Student: The target is the TetR C-terminal Proteobacteria type domain-containing transcriptional regulator from Polystyrenella longa.

Target sequence: MILETLISESVRLEEVARFYFQKVLVPTRRMFKRFVKKGIDKGEFRDTPIVNEPIVIVGPALMAAVWKLKFENAEKLNTIRWIEAYFDLVIQGLQNTDQT

Starting binder: MLSERERFAQAVVRFKRRARERLRPYADDEDDLEEVGEVAFALLEPLGFADADEEAAEELEEIDDPDEAIEFVREHIGDDD

The two are predicted to dock like this:
């Protein structure tokens, strides 16, 4: 029956989401809190709320992966340019603009 | 002549290296820098290796040299269709 299929797919989706949460989001939050806090304490990174909101870091990467898997027929993702933009946004974007 | 997957592996290893270098002043020890690489790989891996064998992808995560990563992909993961 259609209902049994929907329940089975719903359980699979929850397991995938839990795996991504544990494998990607939690470690990203832990790492960012440690490193960014140290840079903020030294006055070298801007005081930014992203230390408490890791979805801002993880979200774009998750969306790119979904794009690669599901939306490539509509528009191809240039993965190499995406990685370079991501590095610029996340890693180099931590620089404190008040730094002298 | 690198395949698309090989270029992606190279880009990932270079991303890990650049991120570790940028964050090195804020690391307590080498375990902190190892974590940077692990997080970076976890974020980027699905863009090029989502359908690869999971154990092969975990071995690729441990490779920190771009040329070794290219050879590993070529030998153990192959090009995507």
């Amino acid at each position: 029956m259609i209902l049994e299929t929907l329940i089975s797919e719903s359980v699979r989706l929850e397991e995938v989401a839990r795996f991504y949460f544990q494998k990607v989001l939690v470690p990203t939050r832990r790492m960012f809190k440690r490193f960014v806090k140290k840079g903020i304490d030294k006055g070298e990174f801007r005081d930014t709320p992203i230390v408490n909101e890791p979805i801002v870091i993880v979200g774009p990467a998750l969306m790119a992966a979904v794009w690669k898997l599901k939306f490539e027929n509509a528009e191809k993702l240039n993965t190499i340019r995406w990685i370079e933009a991501y590095f610029d946004l996340v890693i180099q974007g931590l620089q404190n603009t008040d730094q002298t | 002549m690198l395949s698309e997957r090989e270029r992606f592996a190279q880009a990932v290893v270079r991303f890990k290296r650049r991120a570790r270098e940028r964050l090195r002043p804020y690391a307590d020890d080498e375990d902190d820098l190892e974590e940077v690489g692990e997080v970076a790989f976890a974020l980027l891996e699905p863009l090029g290796f989502a359908d690869a064998d999971e154990e092969a992808a975990e071995e690729l995560e441990e490779i920190d040299d771009p040329d070794e990563a290219i050879e590993f992909v070529r030998e153990h993961i192959g090009d995507d269709d």

Tutor: All structures and effects here are computer predictions, with no laboratory measurement behind them.

Student: The first design mutates the binder with Phe8→Ile, Leu23→Lys, Asp32→Asn and Ala42→Leu. On the target, Phe8 touches Thr79 and Ile83, Leu23 meets Phe35 and Phe45, Asp32 pairs with Arg34 and touches Phe35, and Ala42 grazes Lys23 and Val24. What happens?

Tutor: A large predicted loss, with no reliable placement of the binder. Putting lysine's charge against aromatic rings may be costly, but these mutations cannot be separated. The starting binder remains the template.

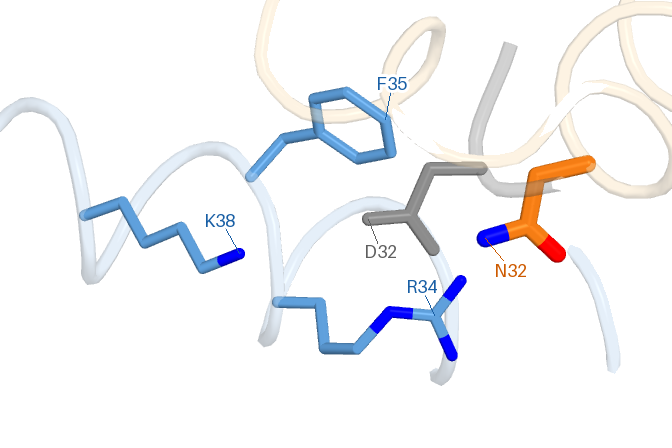
Asp32→Asn overlaid on the earlier pose near target Arg34, Phe35 and Lys38, with the old side chain gray, the new orange and target residues blue. Here and below, any dashes link polar atoms that lie close in one sampled model; the text counts only contacts that most of the models share.

Student: What about Tyr26→Gln with Leu47→Asn? Tyr26 lies among the target's Lys38, Gly39, Lys42, Glu44 and Phe45, and Leu47 against its Ala64, Ala65, Thr79 and Trp82.

Tutor: The pair is predicted to impair binding severely, leaving the pose uncertain. Polar amides probably replace a ring and a hydrophobic chain poorly.

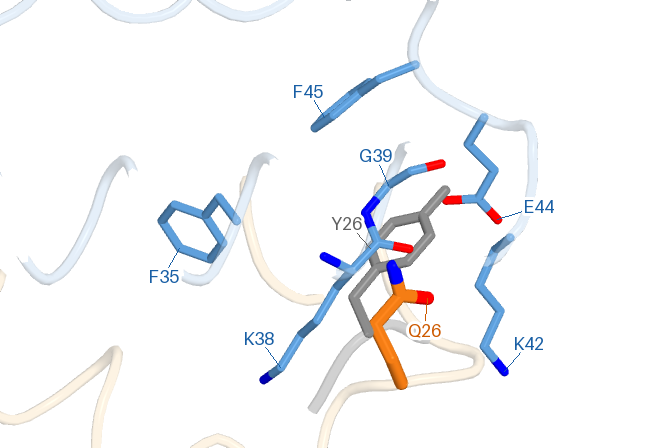
Tyr26→Gln beside target Phe35, Lys38, Glu44 and Phe45.

Student: And Arg22→His with Asp32→Glu? Arg22 touches target Ile91 and hydrogen-bonds to Gln95, while Asp32 has its Arg34 salt bridge.

Tutor: Predicted to be neutral, so the template stays. His22 meets target Phe87 and Ile91, and Glu32 pairs with Lys38 instead, perhaps an even trade.

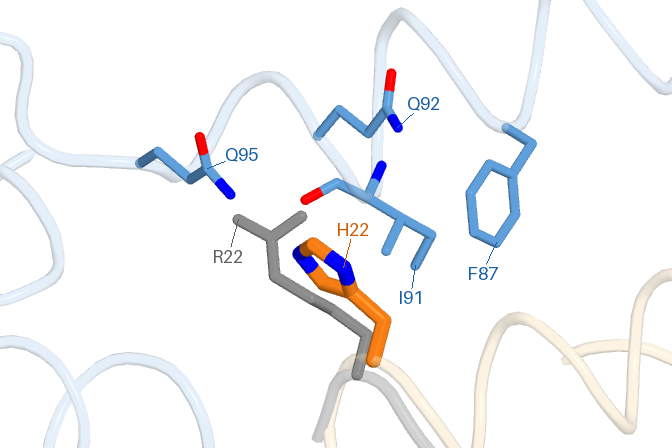
Arg22→His near target Phe87, Ile91 and Gln95.

Student: Next come Phe15→Tyr, Pro25→Leu, Ala27→Leu and Ala50→Pro. Phe15 sits against target Ile83, Tyr86 and Phe87, and Ala27 against Phe35. The prolines' two positions only brush the target, at Lys42 and Leu69.

Tutor: This is a far poorer predicted binder, with no dependable pose. A buried hydroxyl or a backbone altered by the proline changes could be responsible.

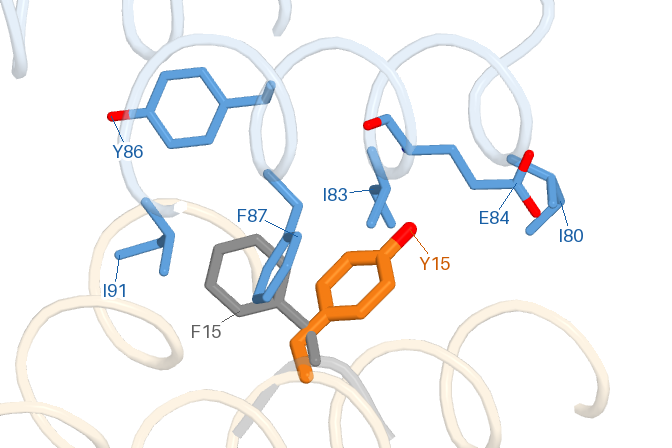
Phe15→Tyr overlaid on the earlier pose near target Ile83, Tyr86 and Phe87.

Student: How does Arg22→Leu fare alone, at the helix 1 position touching target Ile91 and Gln95?

Tutor: It is predicted to be beneficial and enters the template. Leu22 loses the hydrogen bond but nestles against target Phe45 and Ile91. This nonpolar patch seems to suit leucine better than a charged side chain.

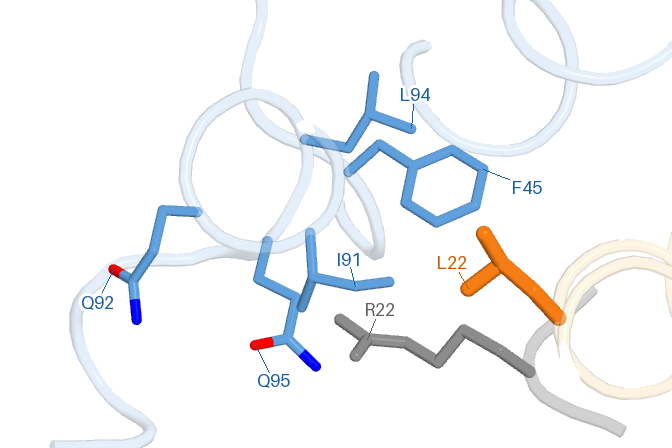
Arg22→Leu among target Phe45, Ile91, Leu94 and Gln95.

Student: Then Phe8→Tyr with Leu47→Ile? In this template, Phe8 touches target Thr79, Ile80 and Ile83, and Leu47 touches Ala64, Ala65, Lys68 and Trp82.

Tutor: A predicted loss, so neither is kept. Tyr8 lets go of Ile80 and Ile47 of Lys68, and the reduced packing may explain it.

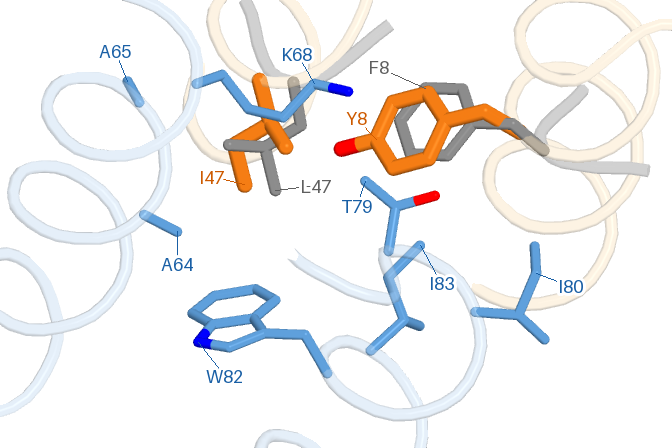
Leu47→Ile and Phe8→Tyr near target Ala64, Lys68, Trp82 and Ile83.

Student: What if Phe8→Tyr comes alone, against that same Thr79, Ile80 and Ile83 patch?

Tutor: That is predicted to be deleterious too. Tyr8 holds no lasting contact, and binder Glu4 loses its salt bridge to target Lys76. In this template, the hydroxyl may unsettle the start of helix 1.

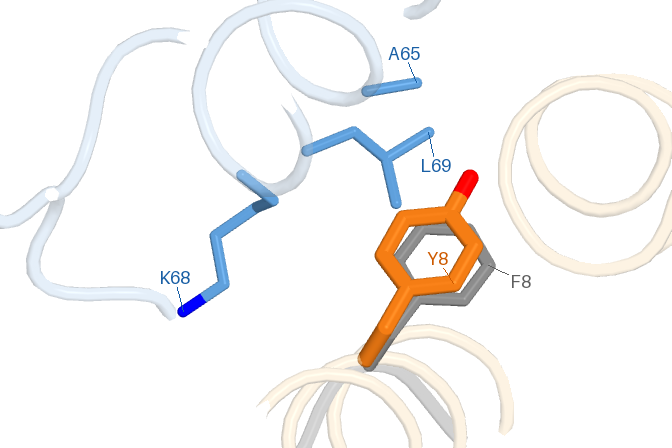
Phe8→Tyr near target Ala65, Lys68 and Leu69, with the old binder overlaid on the new pose.

Student: Now Leu43→Ala with Leu47→Ile, both in helix 2. Leu43 touches target Val24, Ala61 and Tyr86, with a backbone hydrogen bond to Tyr20. Leu47 still sits by Ala64, Ala65, Lys68 and Trp82.

Tutor: The pair is predicted to improve binding, and both join the template. Ala43 keeps Tyr20 and Val24, while Ile47 takes over Ala61 and releases Lys68. Binder Arg7 and Ala11 gain target Ile80 and Ile83. Less bulk may let the helices settle closer, though neither mutation is tested alone.

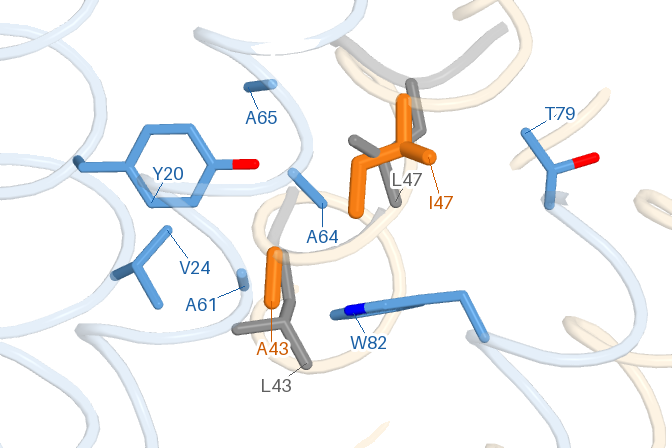
Leu47→Ile and Leu43→Ala near target Tyr20, Val24, Ala61 and Trp82.

Student: What does Ala11→Met do, where alanine rests on target Ile83?

Tutor: It makes a poorer predicted binder. Met11 reaches target Ala64, Ala65, Lys68, Thr79 and Trp82, but the binder shifts and Glu4 loses its polar partners. Methionine probably needs more room than the earlier pose offers.

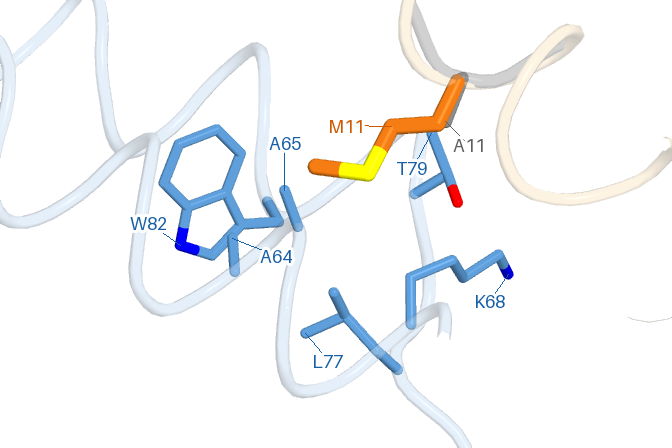
Ala11→Met near target Ala64, Lys68 and Trp82, with the old binder overlaid on the new pose.

Student: And Arg7→Tyr with Asp28→Tyr? Arg7 leans on target Ile80, and Asp28, in a loop, forms salt bridges with Arg34 and Lys38.

Tutor: They are predicted to impair binding. The pose moves, with Tyr7 against target Lys68 and Tyr28 against Lys38. Losing a negative charge beside basic residues is a plausible cause, although Tyr7 may contribute.

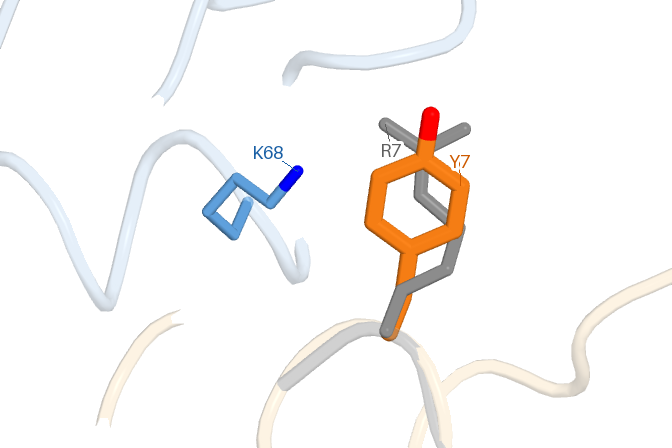
Arg7→Tyr beside target Lys68, with the old binder overlaid on the new pose.

Student: Consider Ala11→Gln, Phe15→Ile, Arg18→Gln and Val36→Trp. On the target, Ala11 touches Ile83; Phe15 touches Tyr86, Phe87 and Val90; Arg18 touches Phe87 and Ile91; and Val36 touches Met31 and Phe35.

Tutor: The predicted loss is large. Gln11 stays on Ile83, but Ile15 gives up Tyr86 and Val90, Gln18 detaches, and Trp36 swaps Phe35 for Phe32. Poorer coverage of the hydrophobic surface probably contributes.

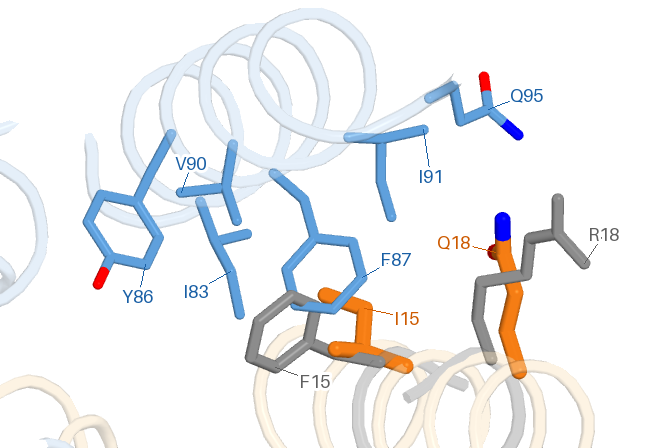
Phe15→Ile and Arg18→Gln near target Tyr86, Phe87, Val90 and Ile91.

Student: What about Phe8→Tyr, Ala19→Val, Glu45→Gln and Asp80→Ala? Phe8 now touches target Thr79 and Ile83, Glu45 skims Phe19, and the others make no regular contact.

Tutor: A predicted gain, and all four enter the template. Tyr8 and Gln45 keep the old contacts, Val19 grazes target Ile91, and binder Leu22 moves from Ile91 to Leu94. These small differences don't explain the gain. Tyr8 was unfavorable earlier, so its effect may depend on context, or the other mutations may outweigh it.

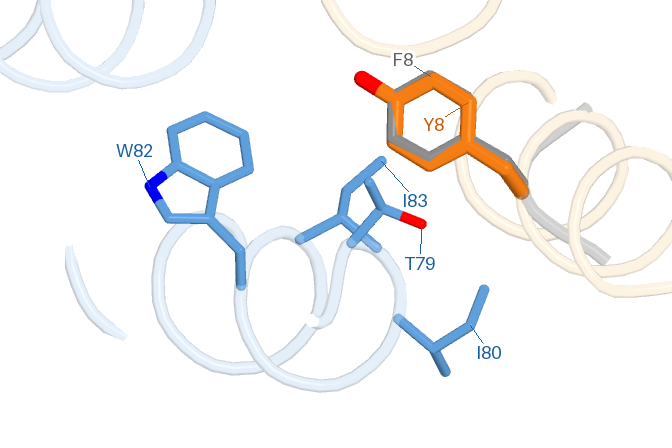
Phe8→Tyr near target Thr79, Ile80, Trp82 and Ile83.

Student: And Ala57→Leu, in helix 3, clear of the target?

Tutor: Predicted to be neutral, and not kept. Leu57 also stays out of contact, which likely explains why.

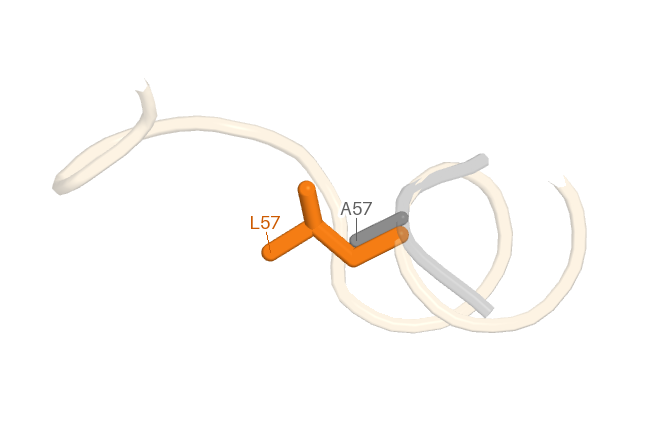
Ala57→Leu, with no target residue near enough to draw.

Student: Next are Ala11→Asn, Phe15→Asn, Leu22→Thr and Tyr26→Phe. Ala11 and Phe15 have the same partners as before, Leu22 touches target Phe45, Leu94 and Gln95, and Tyr26 lies by Phe35, Lys38, Gly39 and Phe45, hydrogen-bonding to Glu44.

Tutor: This set is predicted to be deleterious. Asn11 still meets Ile83, but Asn15 retains only Phe87 and Thr22 only Phe45. Phe26 stays in place without the Glu44 hydrogen bond. The smaller, polar residues at 15 and 22 probably cover their nonpolar patches less well.

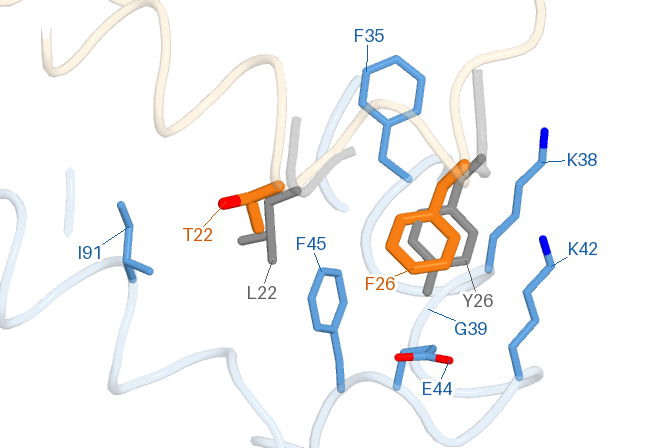
Tyr26→Phe and Leu22→Thr near target Phe35, Glu44, Phe45 and Ile91.

Student: Does Glu21→Arg matter? That helix 1 glutamate has no regular target partner.

Tutor: Predicted binding is essentially unchanged, as is the template. Arg21 finds no partner either, so the charge reversal seems to go unfelt.

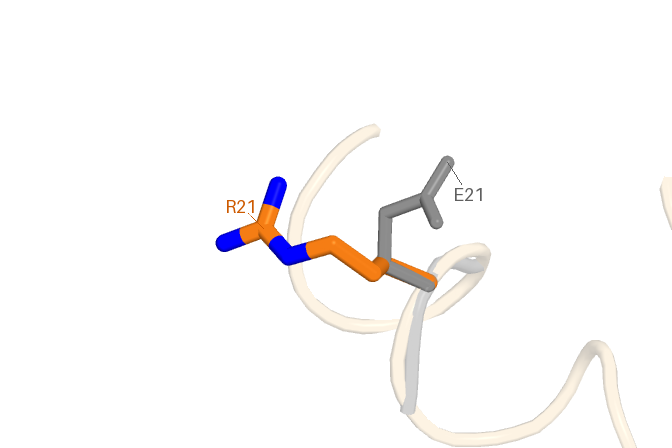
Glu21→Arg, with no target residue within drawing range.

Student: What of Glu4→Arg, Arg14→Lys, Phe15→Ala and Tyr26→Phe? Glu4 bonds with target Lys76 and Thr79, Arg14 brushes Phe87, Phe15 covers Tyr86, Phe87 and Val90, and Tyr26 bonds to Glu44.

Tutor: The result is a poorer predicted binder. Arg4 puts a positive charge near Lys76, Lys14 loses contact, Ala15 keeps only Phe87, and Phe26 again lacks the Glu44 hydrogen bond. Repulsion and lost packing could both contribute.

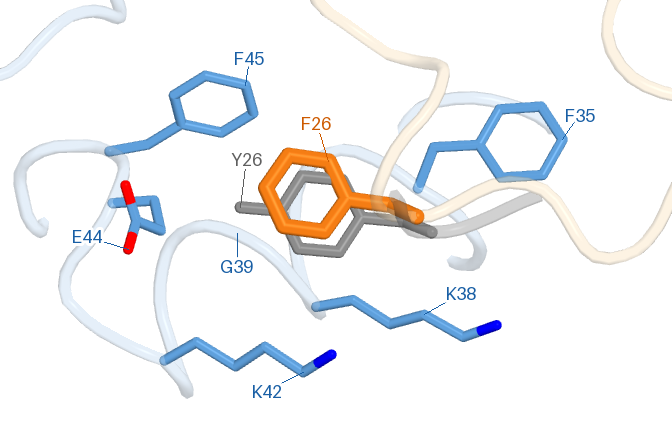
Tyr26→Phe among target Phe35, Lys38, Glu44 and Phe45.

Student: Which design is best overall?

Tutor: The template carrying Phe8→Tyr, Ala19→Val, Arg22→Leu, Leu43→Ala, Glu45→Gln, Leu47→Ile and Asp80→Ala. It is a far better predicted binder than the start, with a confidently modelled interface.

Its sequence: MLSERERYAQAVVRFKRRVRELLRPYADDEDDLEEVGEVAFAALQPIGFADADEEAAEELEEIDDPDEAIEFVREHIGDAD

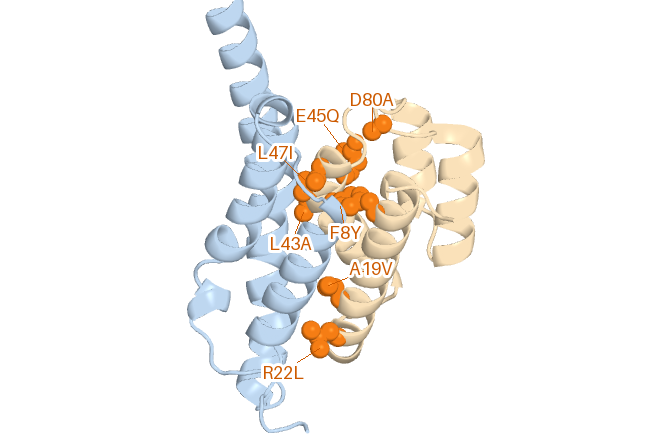
The whole final complex, with the target pale blue, the binder pale orange and side chains differing from the start as orange spheres.

Student: So what does this target want from a binder?

Tutor: The predictions favor two helices covering its hydrophobic surface. In binder helix 1, that means an aromatic residue at 8 and a small one at 11 by target Ile83, Phe15 against Tyr86 and Phe87, leucines at 22 and 23 by Phe45, and Tyr26 reaching Glu44. In helix 2, they favor valines at 36 and 39 along target Met31, and Ala43 together with Ile47 by Val24, Ala61 and Trp82. Acidic residues at binder positions 4, 28 and 32 complement the target's Lys76, Arg34 and Lys38.

They disfavor methionine's bulk at 11. Designs that replace Phe15 or Tyr26, put polar residues at 23 or 47, or remove the negative charge at 4 or 28 also fare worse, though those lessons are less certain because the mutations come in groups.